# Fitting a nanobody to a bacterial tautomerase-like protein

Two neighboring helices and the short stretches of loop at their ends form the surface this nanobody covers. They belong to a bacterial 4-oxalocrotonate tautomerase-like domain-containing protein, and they present a mixture of polar groups, small residues and hydrophobic side chains.

The target sequence: MPIVEVHLVEGAHTPTQLAGLLTGLSARYAEVLDSPLSRIRAYLTLHEPGHWSTGGEPGVPAPYFTAIVLAGRPAEQRHRLLAAFTDVVVDVLGVDREVVRGRIIQVDPDDWGIGGVPASAARRAEIAARES

The starting nanobody (VHH): QVQLAESGGGLVQPGGSLRLSCSASGGDFKKYEMGWYRQAPGKQRELVASILDVGFVVTNYADSVKGRFTISRDNVEKRVYLEMNNLKPEDTAVYYCNAFGRRKHYWGQGTQVTVSS

Predicted starting complex, target first:
Amino acid sequence: MPIVEVHLVEGAHTPTQLAGLLTGLSARYAEVLDSPLSRIRAYLTLHEPGHWSTGGEPGVPAPYFTAIVLAGRPAEQRHRLLAAFTDVVVDVLGVDREVVRGRIIQVDPDDWGIGGVPASAARRAEIAARES
Amino acid sequence: QVQLAESGGGLVQPGGSLRLSCSASGGDFKKYEMGWYRQAPGKQRELVASILDVGFVVTNYADSVKGRFTISRDNVEKRVYLEMNNLKPEDTAVYYCNAFGRRKHYWGQGTQVTVSS
Repeated sequence: MPIVEVHLVEGAHTPTQLAGLLTGLSARYAEVLDSPLSRIRAYLTLHEPGHWSTGGEPGVPAPYFTAIVLAGRPAEQRHRLLAAFTDVVVDVLGVDREVVRGRIIQVDPDDWGIGGVPASAARRAEIAARES
Repeated sequence: QVQLAESGGGLVQPGGSLRLSCSASGGDFKKYEMGWYRQAPGKQRELVASILDVGFVVTNYADSVKGRFTISRDNVEKRVYLEMNNLKPEDTAVYYCNAFGRRKHYWGQGTQVTVSS
């Protein structure tokens, strides 16, 4: 259910770094959300250097992540996710922290499908517990 | 800037074992992705194994060495190892220690491994 995507410049990082990023993001996601690891999706979108600009400069890496969670999680938890994902990106990719950007996208449980069933129905008790 | 020094190469018979060691000095060792590359005469340098430790360990192996070679690191002693088992003539090459960080590769001078009868 929880999703994280990282946008990167293709060729800027090693296959080992990319694998470590996916593993590290998934682990921190599960830890911060107290979510089973099996629910986490993490993936990368690699952009050709000529299709990427940082500060107007083509091909200069500056990782950007987006994350999707169901609405209802406390702001403190969402802020911990922003920090945790940034930590993983910096630690694994060796980039300067100040160039990393990311955001949390909250999705209404009525608009998120789990096996074709809205999360508002499939996870009712679990979602109610998060709001308490 | 990190400096790397390899050791442990030599001549070994097919089916034999060797352990390569790489010592690192300078830089922040634990922040580097460490690795072993090899280059046989007339061939391009290729990745053999790599290791990254960022609170958990991530390794990557060339298909040709999976199950036979094991990479490991010691962050206290600033060393990287390559345990090579069941060696084959095709493993004959100069082996290079590599450190990668901040988009830059650092190389050792290399150590020769020869697998021959």

Residues are numbered sequentially along each chain, without an antibody numbering scheme. Every structure and outcome here is a computed prediction, untested by experiment. Each design is made from the best one so far, the incumbent, and is compared with it.

At the start, the binder's E33, in the first binding loop (CDR1), hydrogen-bonds to target T14 and T16. Its CDR2 lies across the helices through S50, L52, V54, F56 and V58, while F100 in CDR3 rests against target T14.

## 1. S50→L/L52→T

What happens if CDR2 gains one leucine and gives up another, with S50→L/L52→T? Predicted affinity decreases sharply. In the incumbent, S50 hydrogen-bonds to target T16 and L52 lies against target Q17, whereas the new design cannot be placed reliably. Either the lost hydroxyl or the shortened hydrophobic side chain could be responsible.

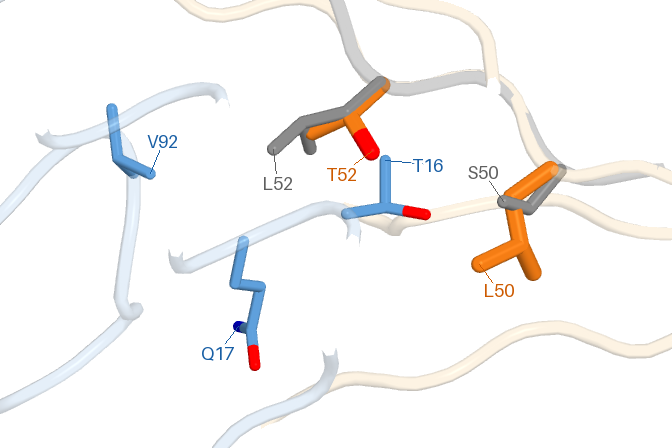
S50→L/L52→T is laid onto the incumbent's pose, with old side chains in gray, new ones in orange and target T16, Q17 and V92 in blue. Only one of the repeated predictions is pictured each time, with dashes for its possible hydrogen bonds; some don't hold up in repeat predictions, and the text doesn't count them.

## 2. L52→N/F100→L

How does L52→N/F100→L fare, with an amide in CDR2 and a leucine in CDR3? The calculation strongly disfavors it. Binder L52 and F100 normally meet target Q17 and T14, respectively, and no dependable complex emerges without them. Both mutations reduce nonpolar surface, a plausible cost that cannot be assigned to either alone.

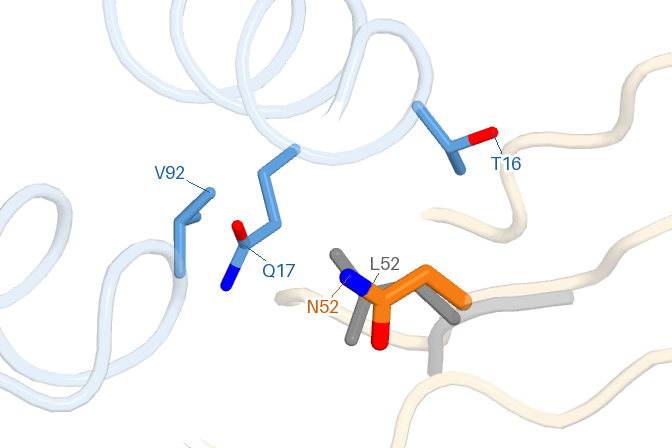
L52→N is shown beside target T16, Q17 and V92.

## 3. S50→Y

Can one hydroxyl-bearing residue stand in for another, as in S50→Y? This is predicted to be severely damaging. The serine's hydrogen bond to target T16 gives way to an uncertain binding geometry. Tyrosine carries its hydroxyl at the far end of a large ring, so it probably overshoots a partner that serine reaches comfortably.

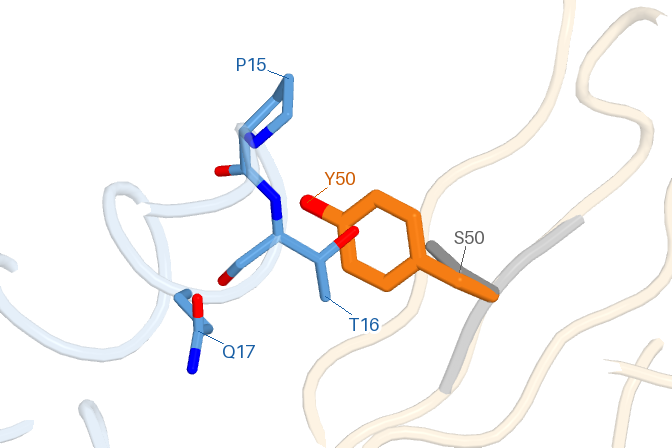
S50→Y is overlaid on the incumbent's pose near target P15, T16 and Q17.

## 4. S50→K/L52→F

What do a charge and a ring bring to CDR2 in S50→K/L52→F? They bring a large decrease in predicted affinity. The original residues touch target T16 and Q17, but their replacements have no trustworthy placement. Both are larger, which suggests crowding, and burying lysine's charge could add to the cost.

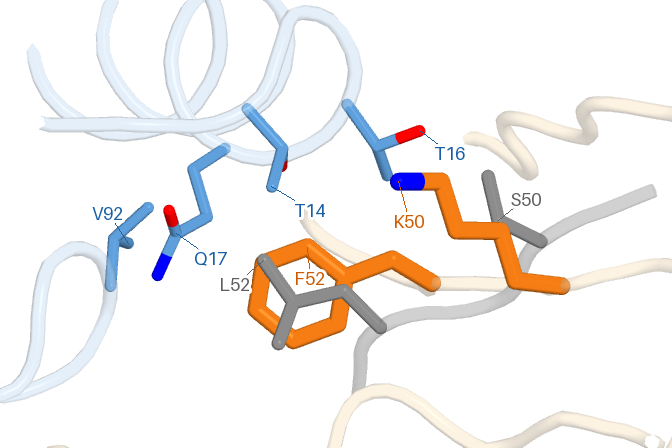
S50→K/L52→F appears with target T14, T16, Q17 and V92.

## 5. S50→P/F100→Y

And if a compact proline in CDR2 accompanies a tyrosine in CDR3, giving S50→P/F100→Y? The pair is heavily disfavored by the calculation, and the starting design remains the incumbent. The contacts of binder S50 with target T16 and binder F100 with target T14 have no reliable counterparts. Proline removes the hydroxyl and constrains the backbone, although the tyrosine may contribute too.

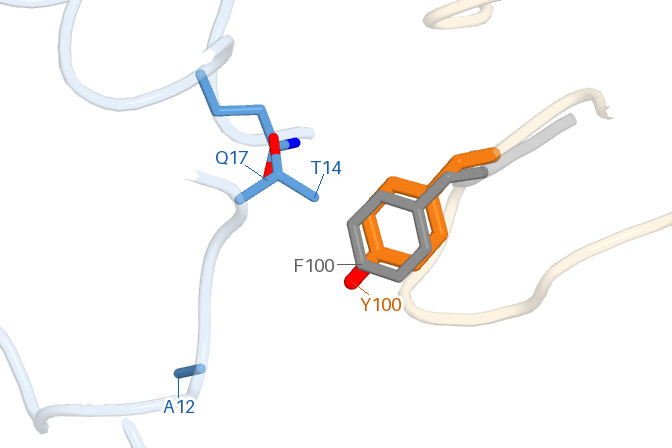
F100→Y is drawn with target A12, T14 and Q17.

## 6. G55→L/G101→R

What follows when glycines in CDR2 and CDR3 acquire side chains through G55→L/G101→R? Predicted affinity increases, and this design becomes the incumbent. Neither glycine keeps a steady contact. Now binder L55 meets target V88, a natural hydrophobic pairing, and binder R101 hydrogen-bonds to the backbone of target D91.

Their neighbors gain as well: binder F56 reaches target A27, and binder R102 hydrogen-bonds to the backbone of target G94. The wider footprint probably explains the gain, though the share due to each mutation is unknown.

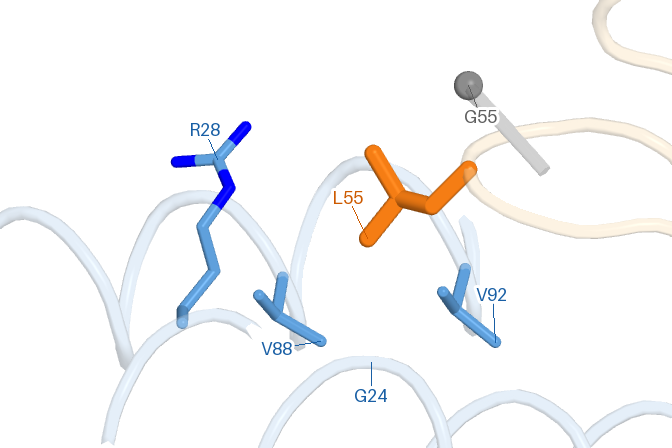
G55→L is shown among target G24, R28, V88 and V92.

## 7. M34→I

Does exchanging hydrophobic residues in CDR1, M34→I, make a difference? It is predicted to be tolerated, with essentially no change. Neither methionine nor isoleucine steadily touches the target here, which fits the neutral result. The incumbent keeps M34.

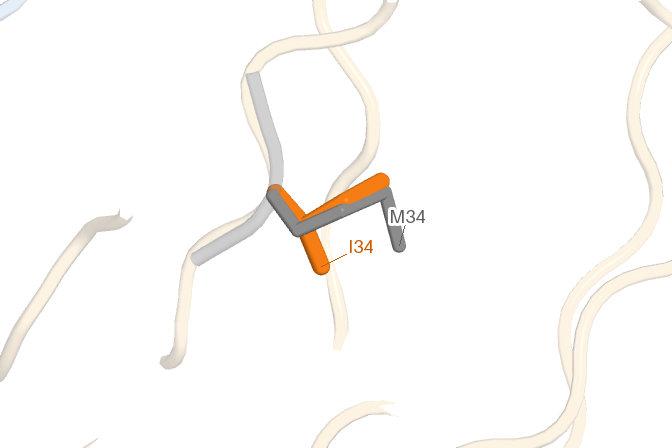
M34→I is shown with no target residue close enough to draw.

## 8. S50→K/R102→H

Suppose a positive charge moves from CDR3 to CDR2 through S50→K/R102→H: what then? Predicted affinity decreases steeply. In the incumbent, S50 bonds to target T16, while R102 bonds to the backbone of target G94 and forms a salt bridge with target D96. The new design finds no convincing orientation. The earlier S50 designs make lysine the likelier cause, without clearing histidine.

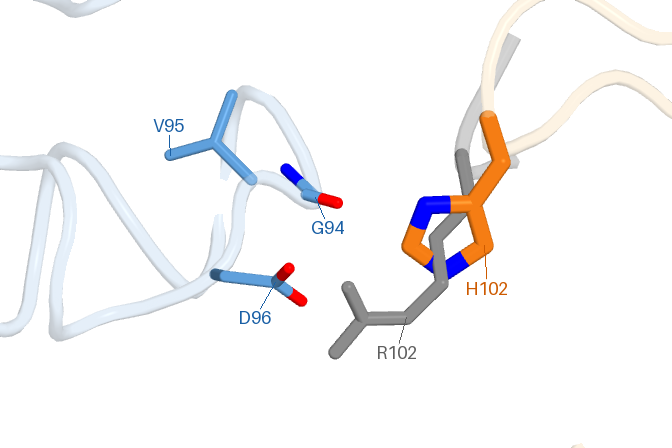
R102→H appears beside target G94, V95 and D96.

## 9. F100→M

How does CDR3 respond when a ring becomes a flexible chain, F100→M? Predicted affinity is about the same, so the incumbent stays. Its F100 touches target T14 and Q17, whereas methionine keeps only T14. Aromatic character appears dispensable here, at least when another sizable hydrophobic residue takes over.

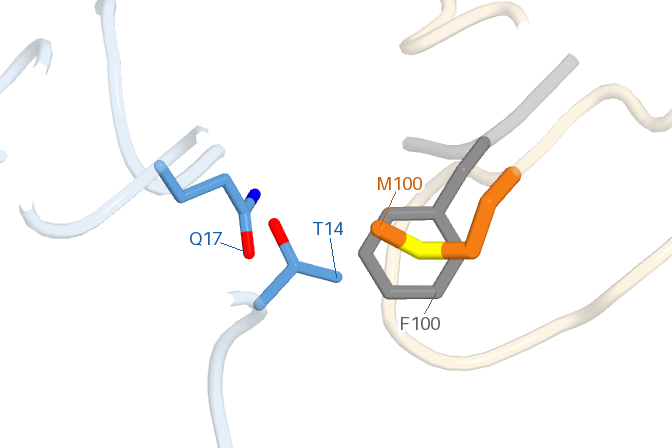
F100→M is drawn next to target T14 and Q17.

## 10. R102→T

What should we expect from R102→T, which puts a short, neutral residue in CDR3? It is favored by the calculation and is carried forward. Threonine still lies against target G94, but gives up arginine's hydrogen bond there and its salt bridge to target D96. Meanwhile, the backbone of binder R101 gains a hydrogen bond to target Q17.

The smaller residue may let the loop settle more closely. Exposed salt bridges often contribute little, because water already solvates both charges well.

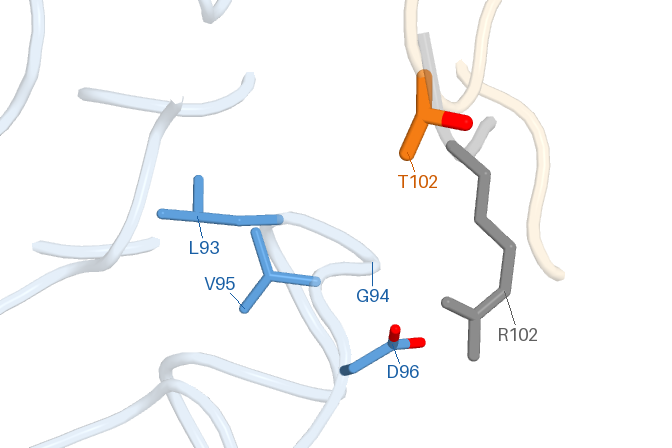
R102→T is shown with target L93, G94, V95 and D96.

## 11. S50→L/F56→M

Where does S50→L/F56→M, with two flexible nonpolar residues in CDR2, leave the design? It is predicted to be highly damaging. The incumbent's S50 bonds to target T16, and its F56 covers target T23, G24 and A27; the variant's placement is unresolved. Those small target residues plausibly suit a broad ring, but losing the serine could account for the result by itself.

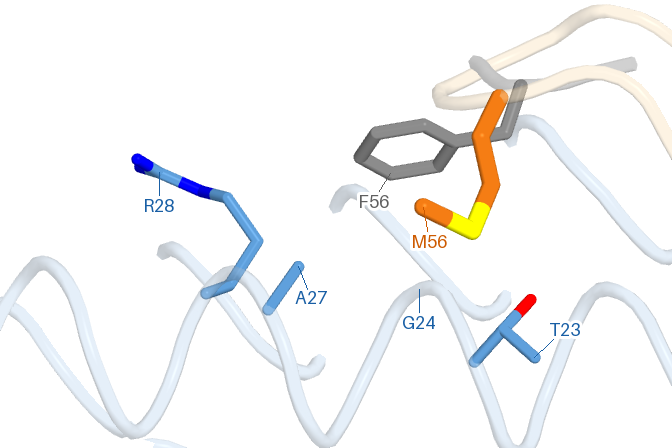
F56→M appears alongside target T23, G24, A27 and R28.

## 12. L52→F/R103→S

What about enlarging a CDR2 residue while trimming one in CDR3, with L52→F/R103→S? The calculation disfavors this by a wide margin. Binder L52 sits against target T16 and Q17, while binder R103 has no lasting contact. The new complex is too uncertain to interpret. Phenylalanine may fit poorly in leucine's space, although an indirect effect of the serine on CDR3 remains possible.

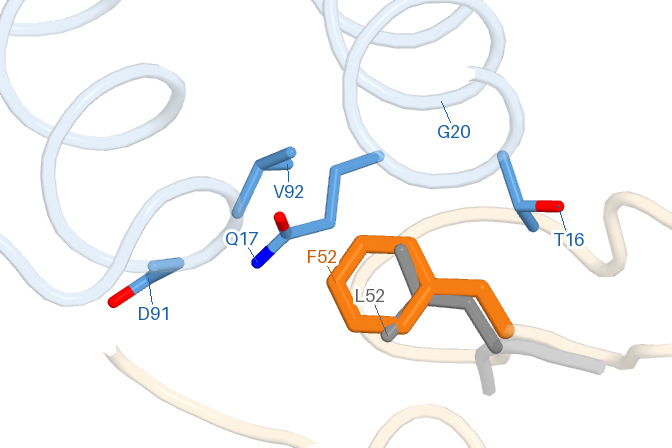
L52→F is shown among target T16, Q17, G20, D91 and V92.

## 13. M34→I/V58→I

What do isoleucines in CDR1 and CDR2 do together in M34→I/V58→I? They are predicted to be advantageous, and both enter the incumbent. Binder position 34 still makes no steady contact. Binder V58 touches target T16, A19 and G20, whereas I58 touches T16, G20 and T23.

Because M34→I alone is neutral in an earlier background, V58→I is the likelier source of the gain. Its extra carbon may better fill the shallow space beside target G20, which has no side chain.

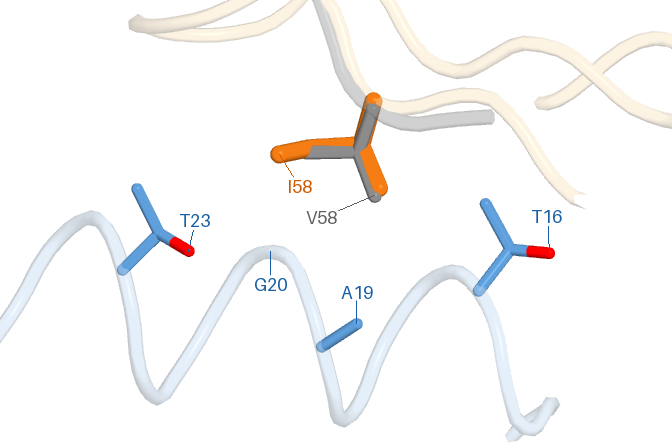
V58→I is drawn with target T16, A19, G20 and T23.

## 14. K31→H/R101→I

How does the binder take the replacement of basic residues in CDR1 and CDR3, K31→H/R101→I? Its predicted affinity decreases greatly. Binder K31 has no regular partner, but R101 hydrogen-bonds to the backbone of target V90 and D91, leans on G94, and bonds to Q17 through its own backbone. The variant yields no credible arrangement.

Arginine suits the carbonyl oxygens exposed near the end of a helix, to which isoleucine's side chain cannot donate hydrogen bonds. That is the likelier explanation, though the mutation is not tested alone.

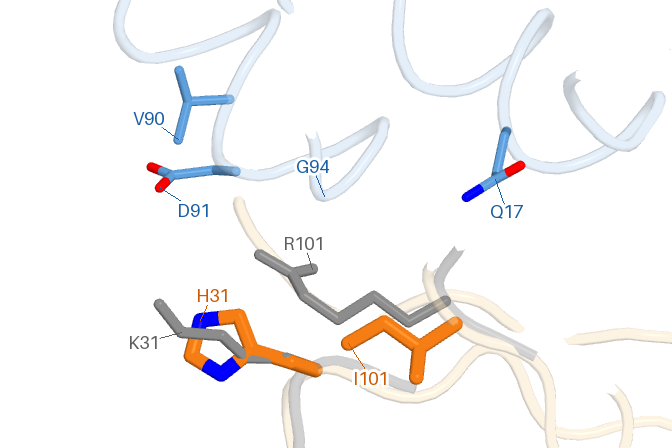
K31→H/R101→I is shown with target Q17, V90, D91 and G94.

## 15. D28→N

Does removing a negative charge from CDR1 with D28→N matter? The mutation is predicted to be tolerated, with no clear gain, and is not kept. Neither aspartate nor the similarly shaped asparagine engages the target consistently, so this charge seems to matter little to the interface.

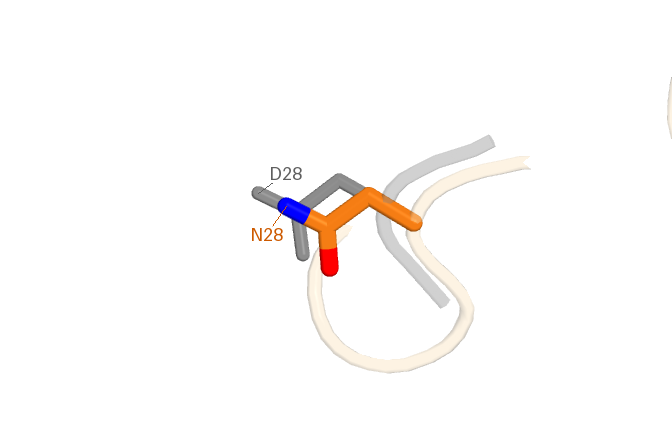
D28→N appears with no target residue near enough to include.

## 16. L52→P/V54→L

What comes of reshaping CDR2 with L52→P/V54→L? The result is strongly disfavored by the calculation. In the incumbent, L52 meets target T16 and Q17 on one helix, and V54 meets target D91 and V92 on the other. No reliable contacts can be assigned afterward. Proline may distort the loop spanning the helices, or the larger leucine may crowd it.

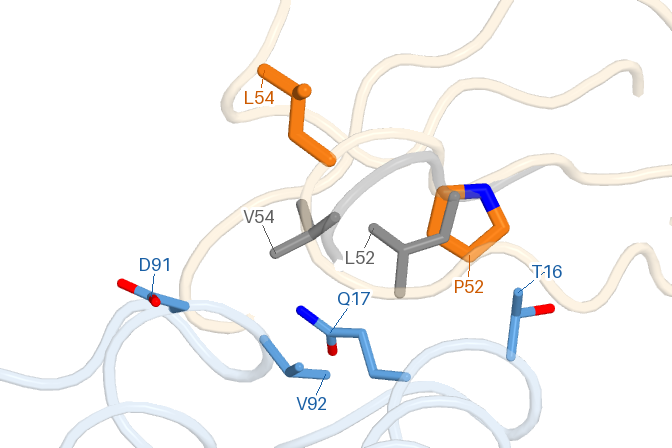
L52→P/V54→L is laid onto the incumbent's pose beside target T16, Q17, D91 and V92.

## 17. L52→Q/I58→Y

How do side chains capable of hydrogen bonding serve CDR2 in L52→Q/I58→Y? They are predicted to be very damaging, and the incumbent stands. Binder L52 and I58 together cover target T16, Q17, G20 and T23, while their replacements leave the binding mode undefined. Glutamine may bury an unpartnered polar group, and tyrosine may be too bulky, but the effects cannot be separated.

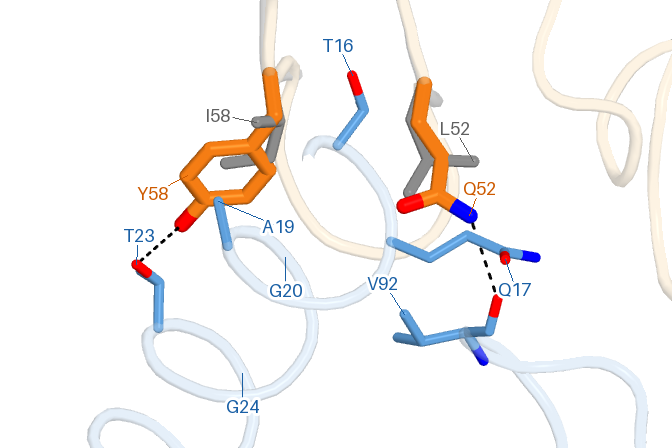
L52→Q/I58→Y is shown with target T16, Q17, A19, G20, T23, G24 and V92.

## The resulting design and its target

The best overall is design 13, which carries M34→I/G55→L/V58→I/G101→R/R102→T. The calculation favors it greatly over the start, although its modelled interface is only moderately certain.

Its sequence: QVQLAESGGGLVQPGGSLRLSCSASGGDFKKYEIGWYRQAPGKQRELVASILDVLFVITNYADSVKGRFTISRDNVEKRVYLEMNNLKPEDTAVYYCNAFRTRKHYWGQGTQVTVSS

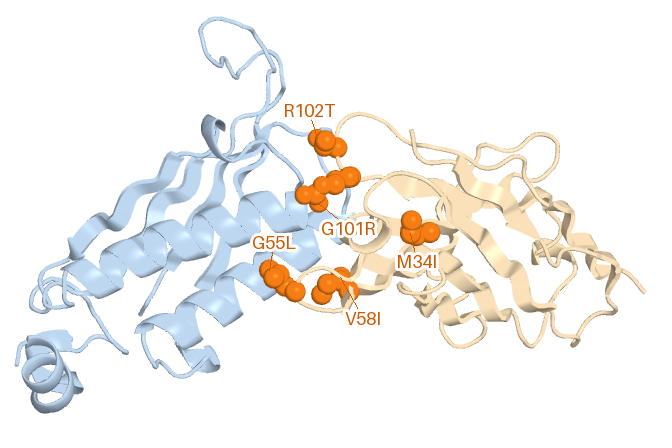
The whole final complex is shown with the target in pale blue, the binder in pale orange and the side chains that differ from the start as orange spheres.

What, then, does this target want from a binder? Around target T14 and T16, the predictions favor close hydrogen-bond partners, supplied by binder E33 and S50. Every design replacing S50 is strongly disfavored, though only tyrosine is tested alone, and E33 is never varied.

Across the helices, the favored binder presents fitted hydrophobic side chains: L52 against target T16 and Q17, V54 and L55 around target V88, D91 and V92, and F56 and I58 over the stretch containing target G20 and G24. In CDR3, position 100 accepts phenylalanine or methionine, arginine at 101 supplies hydrogen bonds to the target backbone, and threonine is preferred to arginine at 102 despite the lost salt bridge.

The predictions argue against adding bulk at binder position 50 and, on the evidence of paired mutations, against replacing L52 or R101. They favor keeping these central contacts while extending the binder's reach around them.